# Side-chain changes in an antibody Fv against a glycosyltransferase

Our target was a glycosyltransferase from Eubacteriales, possibly a single domain of it: MRSLDMKYSVLMPVYRKENPSYFYRAALSMMKQSVPPDEFVLVCDGPLTEELDAVIRELEETWFEQVKVVRLPENRGI

We began with this Fv, its heavy chain (HC) and light chain (LC) each numbered sequentially: VH: EVQLQESGPGLVQPSQSLSITCTVSGFSDNYKSVHWVRQSPGKGLEWLGVIFIVDVTDYNAAFISRLSISKDNSKSQVFFKMNSLQTNDTAIYFCVRPKYGRPAFEYWGQGTLVTVSA VL: DVLMTQTPLSLPVSLGDQASISCRSSQTLLTSKGNNRLEWYLQKPGQSPKLLIYKASNRFSGVPDRFSGSGSGTDFTLKISRVEAADLGVYYCFQSYFFQLTFGGGTKLEIK

The predicted pose of the binder on its target:
């Protein structure tokens, strides 16, 4: 069968200066792979902009089974 | 009340382009995806593509060379454009959207019939 | 692409009968979280499709309990326990797991 028959998780940091369009495109590309991640964890490194929060909300609503959001109270540079 | 309404040309000649506008009302935000689906006698329902937040799109591979989807959030409108129409593109075209993180199309427009005829 | 195969293409019934419609996918629709990304729609004559069942077995809001969805992985079934005239139309299954999203070919429920 396929040579990549395994479960994996992706961890992606996001902070308030992230470009919302580039961030969304990157996240979407991971979700659409032929072997999508079992878990896609978004780590919000401090408070985000309204636009980034809206993008994250759509990802959560669209792929609720795979997307998990972890919000850190302040930016720690991760 | 949530509504989606398609507005299209009705009749199109072969080789011409099709433009359809989907007007979305009753939602409190402009960040939800809108998908396009068509229905023809020969193929039934076909998913054509989607526009996500921040104008990111994805298309059915069979249509990617001639289809573009765009939107204007300030008008709550999504635009469908398909080039190089043929008679087998005759179909009812729908704009549709899911409600939340449920990947099911809970909201359908009434559809607009497009006939491609010489 | 994920191929969705519905059977039968046409299902004639008498009112009050039980009806059963099959949908088979070419790939498993069962996610690692235990959810099947399969939906059922009903399109009545002259109307847009309406969502009946999501995640294989969950009735959408307002859908009568005579509709039930079952199955997992690649084989799914929609059952109508007592067919009413309002149930006539074309039923479509739909997979929502893999992009390019795909519909089944449809099953026409009609009076014998």
């Amino acid at each position: 069968m396929r040579s990549l028959d395994m479960k994996y998780s992706v961890l992606m940091p996001v902070y308030r200066k992230e470009n919302p369009s580039y961030f969304y495109r990157a996240a979407l590309s991971m979700m659409k792979q032929s072997v999508p991640p079992d878990e896609f964890v978004l780590v919000c490194d401090g408070p985000l902009t309204e636009e980034l929060d809206a993008v994250i909300r759509e990802l959560e609503e669209t792929w609720f089974e795979q997307v998990k959001v972890v919000r850190l109270p302040e930016n720690r540079g991760i | 009340e949530v509504q989606l309404q398609e507005s299209g040309p009705g009749l199109v000649q072969p080789s011409q382009s099709l433009s359809i506008t989907c007007t979305v009302s009753g939602f409190s935000d402009n960040y939800k995806s809108v998908h396009w689906v068509r229905q023809s006698p020969g193929k039934g329902l076909e998913w054509l593509g989607v526009i996500f937040i921040v104008d990111v799109t994805d298309y059915n591979a069979a249509f990617i060379s001639r289809l573009s989807i765009s939107k204007d959030n300030s008008k709550s409108q999504v635009f469908f454009k398909m080039n190089s129409l043929q008679t087998n593109d005759t179909a009812i075209y729908f704009c549709v959207r899911p409600k939340y993180g449920r990947p099911a199309f809970e909201y359908w427009g009434q559809g607009t019939l497009v006939t491609v005829s010489a | 692409d994920v191929l969705m195969t519905q059977t039968p293409l046409s299902l004639p019934v008498s009112l009050g009968d039980q009806a059963s419609i099959s949908c088979r996918s070419s790939q498993t629709l069962l996610t690692s979280k235990g959810n099947n990304r399969l939906e059922w729609y009903l399109q009545k004559p002259g109307q847009s499709p309406k969502l009946l069942i999501y995640k294989a077995s969950n009735r959408f809001s307002g859908v009568p309990d005579r509709f039930s969805g079952s199955g997992s992985g690649t084989d799914f079934t929609l059952k109508i326990s007592r067919v009413e005239a309002a149930d006539l139309g074309v039923y479509y299954c739909f997979q929502s797991y893999f992009f390019q999203l795909t519909f089944g070919g449809g099953t026409k429920l009609e009076i014998k």

Every structure and outcome here was computed rather than measured, so please take each as a plausible but untested prediction.

## 1. HC position 101

Let's start in CDR-H3, with G to Y at HC position 101. The model could not place the starting antibody with confidence, so we had no contacts for the glycine.

The variant's predicted grip on the target neither tightened nor loosened. Its placement was still uncertain, and the starting design remained the current lead.

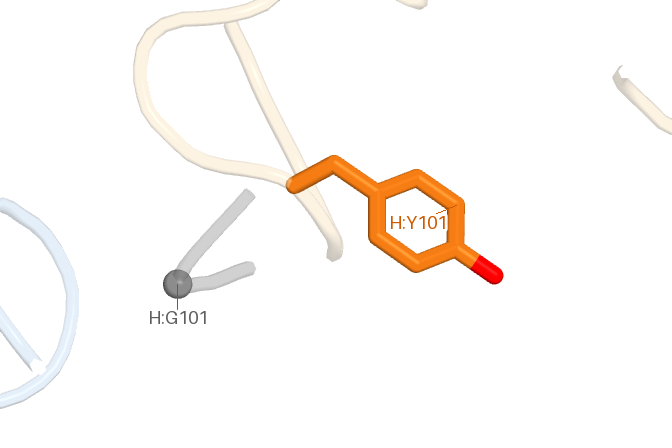
G to Y at HC position 101, with the old binder laid onto the new pose, the old side chain gray and the new one orange; target residues, blue in these close-ups, are too distant to appear. The close-ups each come from a single predicted structure, whose polar contacts are dashed; the description keeps to bonds found in a majority of the models.

## 2. HC positions 32 and 101

This variant paired K to R at HC position 32, in CDR-H1, with G to A at HC position 101. Neither original residue had a known partner.

Predicted affinity was compromised, and we kept the starting design. With no reliable pose, we could not say which change was responsible.

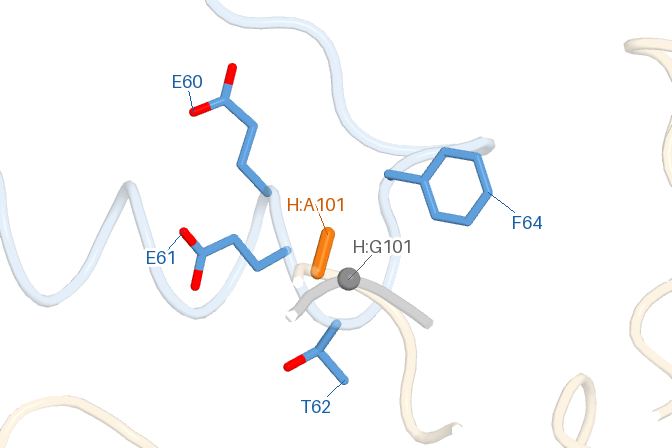
G to A at HC position 101, with target E60, E61, T62 and F64.

## 3. HC position 56 and LC position 99

Next came V to A at HC position 56, in CDR-H2, and F to Y at LC position 99, in CDR-L3. Again, we had no trustworthy contacts to start from.

Modelled binding was impaired, so neither change stayed. One side chain had shrunk and the other had gained a hydroxyl, but the pose was too uncertain to interpret.

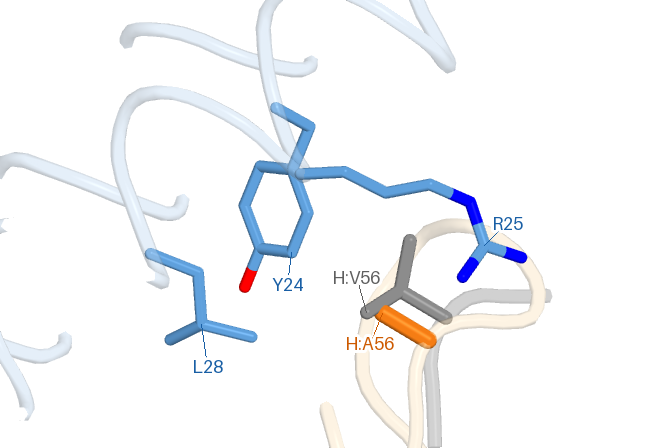
V to A at HC position 56, with target Y24, R25 and L28.

## 4. HC position 54

Staying in CDR-H2, we had V to I at HC position 54, another residue without established contacts.

Our model suggested that this hindered recognition of the target. The change added just one carbon, and no dependable pose emerged to explain it. The valine stayed.

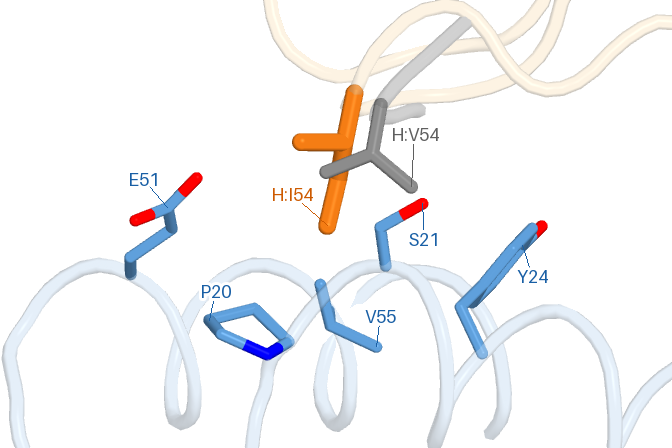
V to I at HC position 54, with target P20, S21, Y24, E51 and V55.

## 5. HC position 103 and LC position 37

Now consider P to K at HC position 103, in CDR-H3, with R to M at LC position 37, in CDR-L1. What the old residues touched was unknown.

The prediction was an improvement on the starting design, and this variant became the current lead. We also had a pose to read. HC K103 lay against target T62 and hydrogen-bonded to its backbone, while LC M37 rested on target E65. Lysine's flexible chain ends in a hydrogen-bond donor, which proline lacks. That may have helped anchor the loop, though the two changes shared the credit.

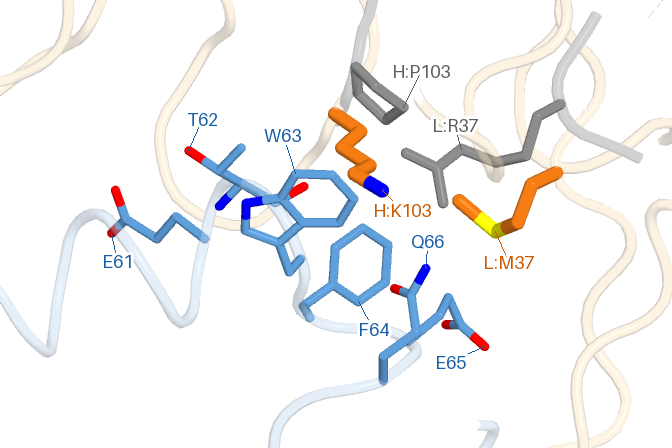
P to K at HC position 103 and R to M at LC position 37, with target E61 through Q66.

## 6. HC position 33 and LC position 31

Here the changes were S to G at HC position 33 and T to S at LC position 31, each in its chain's first CDR. The serine's backbone had hydrogen-bonded to target E58, and the threonine had touched and hydrogen-bonded to target E65.

The predicted grip tightened, and both changes were carried forward. The smaller residues kept those interactions. Elsewhere, HC V54 met target V55, HC V56 met target S21, and LC Y97 met target E65. Trimming bulk perhaps let the neighboring loops settle closer.

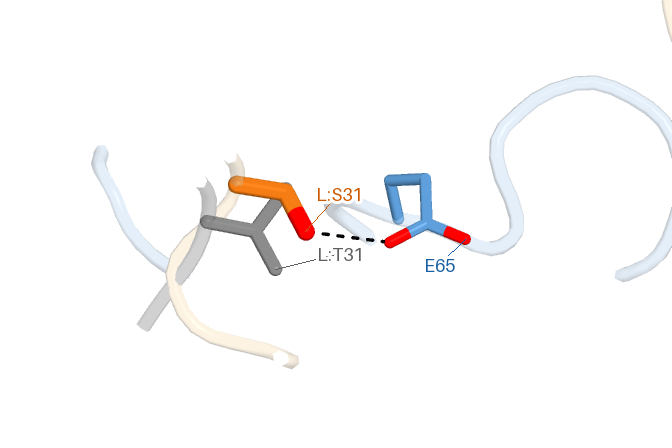
T to S at LC position 31, with target E65.

## 7. HC position 99

Back in CDR-H3, we had a charge reversal, K to D at HC position 99. The lysine had made no lasting contact with the target.

Predicted affinity improved, giving us a new lead. The aspartate had no steady partner either, but HC H35 now touched target W63, HC P98 touched target T62, and HC Y100 touched target E61. Meanwhile, HC V54 left target P20 and V55, and HC V56 left target S21. The effect was probably indirect, perhaps a reshaping of CDR-H3.

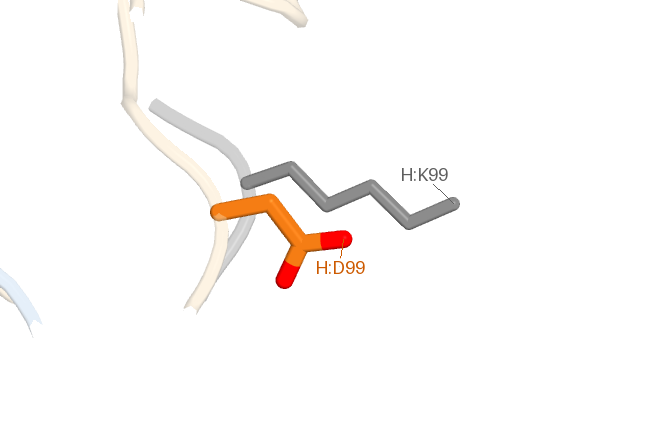
K to D at HC position 99, with no target residue near enough to draw.

## 8. LC position 31

What about S to G at LC position 31? The serine had rested against target E65 and hydrogen-bonded to it.

Modelled binding was preserved, and the current lead kept its serine. Glycine made no steady contact, so that hydrogen bond was apparently dispensable, possibly because other residues also held target E65.

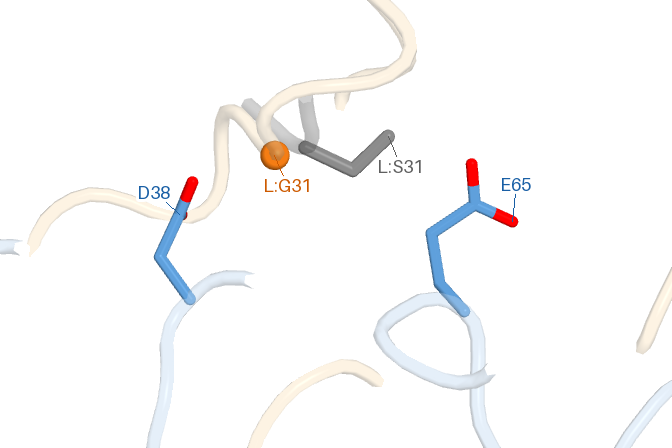
S to G at LC position 31, with target D38 and E65.

## 9. HC position 103

Then came K to R at HC position 103. By now the lysine was hydrogen-bonding to the backbone of target E60, lying along E61 and T62, and forming a salt bridge with E65.

Our model suggested that arginine hindered recognition, so lysine stayed. Arginine kept only the contact with target T62, and HC V54 lost target Y24. Positive charge was evidently not enough: the broad, flat guanidinium may have fitted poorly where a compact amine had reached both backbone and carboxylate.

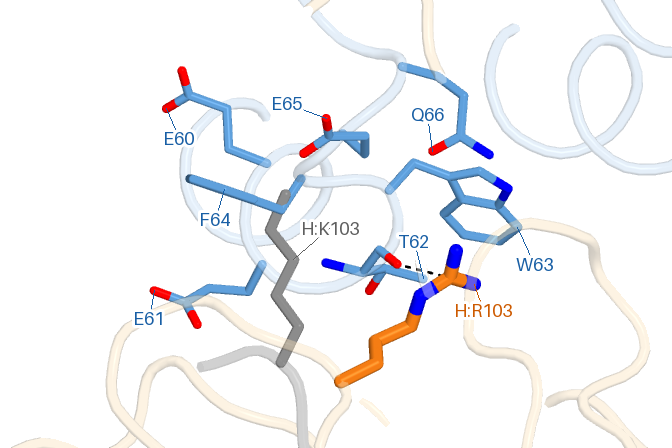
K to R at HC position 103, with target E60 through Q66.

## 10. HC position 103 and LC position 37

This variant restored two starting residues, with K to P at HC position 103 and M to R at LC position 37. The lysine had engaged target E60, E61, T62 and E65, and the methionine had leaned on E65.

The prediction was a regression from the current lead, which we kept. Both restored residues touched target W63, and the arginine also hydrogen-bonded to its backbone and formed a salt bridge with E65. HC Y31 and V54 gained contacts too. However, LC K33 lost its hydrogen bond to the backbone of target V67, and LC Y97 lost target E65 and Q66. The gains seemingly could not offset these losses and that of the lysine's network.

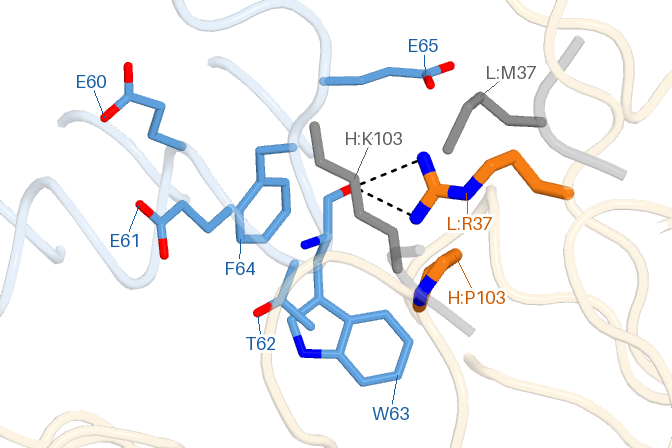
K to P at HC position 103 and M to R at LC position 37, with target E60 through E65.

## 11. HC position 29 and LC positions 98 and 99

Three changes arrived together: D to L at HC position 29, F to Y at LC position 98, and F to A at LC position 99. The CDR-H1 aspartate had no steady partner. In CDR-L3, F98 had touched target P36, and F99 had touched target L28, K32 and F64.

The predicted grip tightened, and all three entered the lead. HC L29 made no steady contact, LC Y98 kept target P36, and LC A99 retained only target K32. HC V54 also lost its packing against target S21. These contacts did not explain the gain, and we could not assign it to any one change.

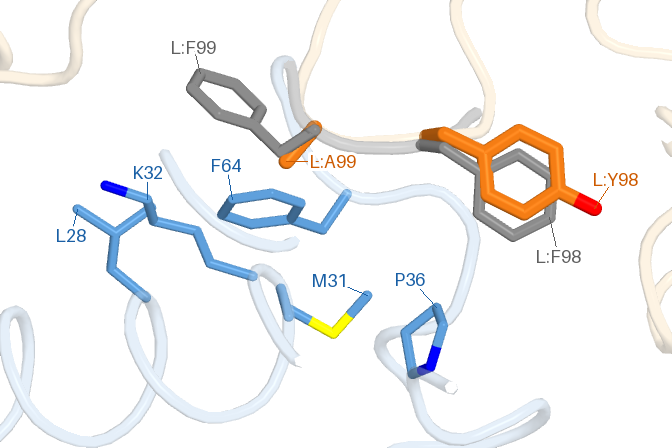
F to A at LC position 99 and F to Y at LC position 98, with target L28, M31, K32, P36 and F64.

## 12. HC positions 31 and 103

Next were Y to V at HC position 31 and K to Y at HC position 103. The CDR-H1 tyrosine had covered target A54, while the lysine had spanned target E60, E61, T62 and E65.

Predicted affinity was compromised, and neither change was kept. HC V31 had no steady contact, and HC Y103 touched only target F64. HC K32 gained a salt bridge with target E61, and HC V54 and V56 gained contacts with target S21. But HC P98 left target T62, and LC K33 lost its hydrogen bonds to the backbone of target E65 and V67. A neutral ring probably made a poor substitute for lysine among these glutamates, although the shortened HC residue 31 could also have mattered.

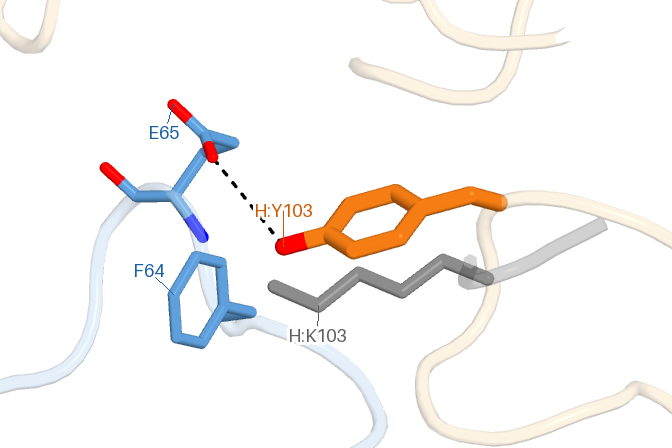
K to Y at HC position 103, with the old binder laid onto the new pose and target F64 and E65 drawn.

## 13. HC position 32

Take K to L at HC position 32, where the lysine had only grazed target E58.

Modelled binding improved, and leucine joined the lead. It merely brushed target E58 and T62, but HC V50 and K103 both gained contact with target W63, while HC V56 left target Y24. Replacing a little-used charge with a compact hydrophobic group may have seated the heavy chain better around that tryptophan.

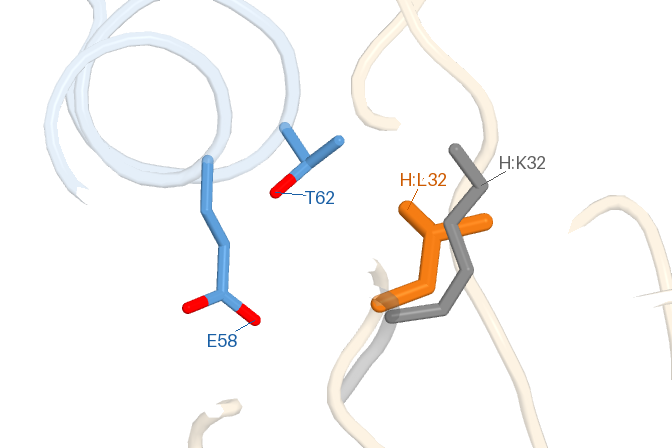
K to L at HC position 32, with target E58 and T62.

## 14. LC position 31

We returned to CDR-L1 with S to R at LC position 31. The serine was still touching and hydrogen-bonding to target E65.

Our model suggested that this greatly hindered recognition, and serine stayed. Arginine touched target E65 and Q66, hydrogen-bonding to the latter. LC S32 gained a hydrogen bond to target D38, and HC V54 and V56 picked up contacts. Yet HC H35, V50 and F52 all lost target W63. Since threonine, serine and glycine had been accommodated here, arginine's bulk likely shifted the antibody off the tryptophan.

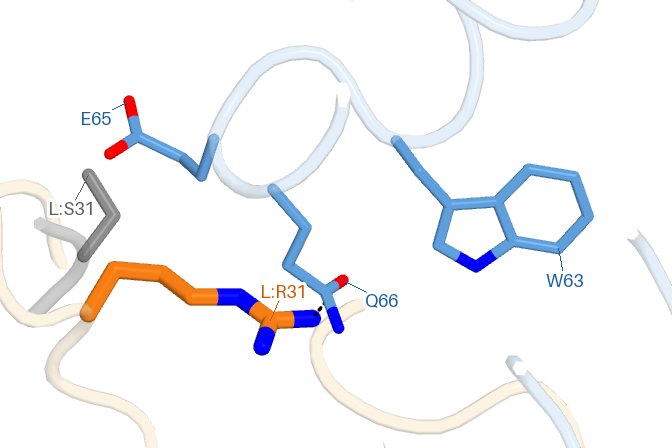
S to R at LC position 31, with target W63, E65 and Q66.

## 15. HC positions 53 and 56 and LC position 32

This variant combined I to H at HC position 53, V to Y at HC position 56, and S to R at LC position 32. The isoleucine had touched target A54, V55 and E58, hydrogen-bonding to E58 through its own backbone. The valine had touched target S21 and R25, and the serine had only skimmed target D38, E39 and K68.

The prediction was a large regression from the current lead, so none was retained. HC H53 added a hydrogen bond to target E58 but lost V55. HC Y56 hydrogen-bonded to the backbone of target S21 and traded R25 for Y24. LC R32 formed salt bridges with target D38 and E39 and a hydrogen bond to S9. Notice what went missing, though: HC Y31 left target A54, HC G33 lost its bond to E58, and HC Y100 left R57. Together, the larger side chains may have displaced the heavy chain from that helix.

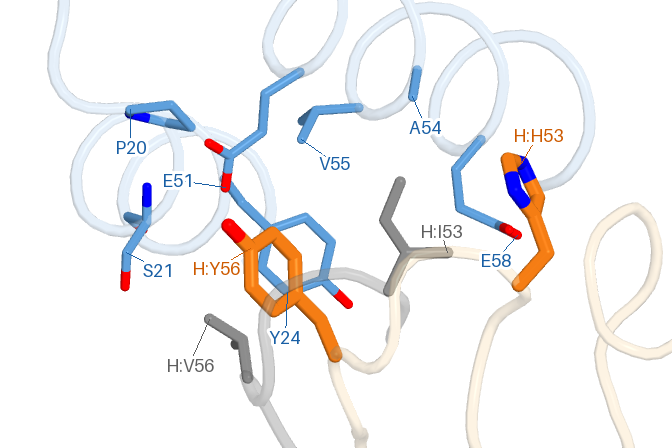
V to Y at HC position 56 and I to H at HC position 53, with target P20, S21, Y24, E51, A54, V55 and E58.

## What this target wants from a binder

The best design was variant 13, which had a confidently modelled interface and was predicted to bind far better than the start: VH: EVQLQESGPGLVQPSQSLSITCTVSGFSLNYLGVHWVRQSPGKGLEWLGVIFIVDVTDYNAAFISRLSISKDNSKSQVFFKMNSLQTNDTAIYFCVRPDYGRKAFEYWGQGTLVTVSA VL: DVLMTQTPLSLPVSLGDQASISCRSSQTLLSSKGNNMLEWYLQKPGQSPKLLIYKASNRFSGVPDRFSGSGSGTDFTLKISRVEAADLGVYYCFQSYYAQLTFGGGTKLEIK

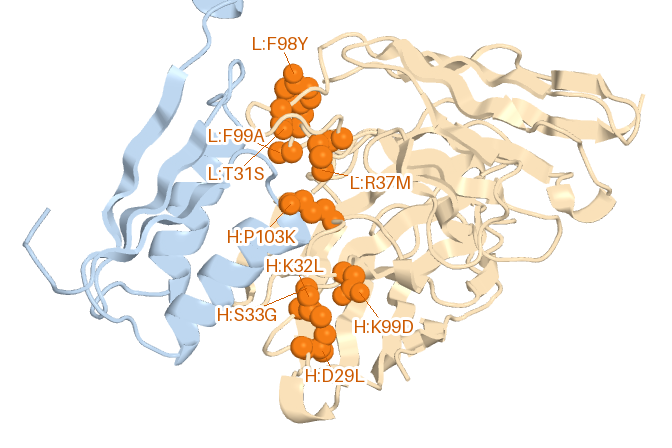
The whole final complex, with the target pale blue, the binder pale orange and side chains that differ from the start as orange spheres.

So what did the predictions favor? First, a snug, largely hydrophobic surround for target W63, supplied by HC H35, V50, F52 and K103 and by LC L101. Second, lysine at HC position 103, reaching the backbone of target E60 and the charge of E65. The light chain also held target E65 through S31, N35 and M37, while LC K33 and Y97 hydrogen-bonded along target residues 65 to 67. At LC position 31, a small residue seemed to matter more than a hydrogen bond.

Along the target's helices, the favored design placed aromatic HC Y31 and Y100 against A54 and R57, and aliphatic HC I53, V54 and V56 against V55, S21, Y24 and R25. The backbones of HC G33 and I53 held target E58, that of HC G101 held target E61, and HC D58 paired with target K32. With little or no direct contact, aspartate at HC position 99 and leucine at HC position 32 each outperformed lysine.

The predictions argued against arginine at LC position 31, against replacing HC K103, and against enlarging several interface residues at once. New salt bridges repeatedly failed to pay off when established contacts were lost elsewhere.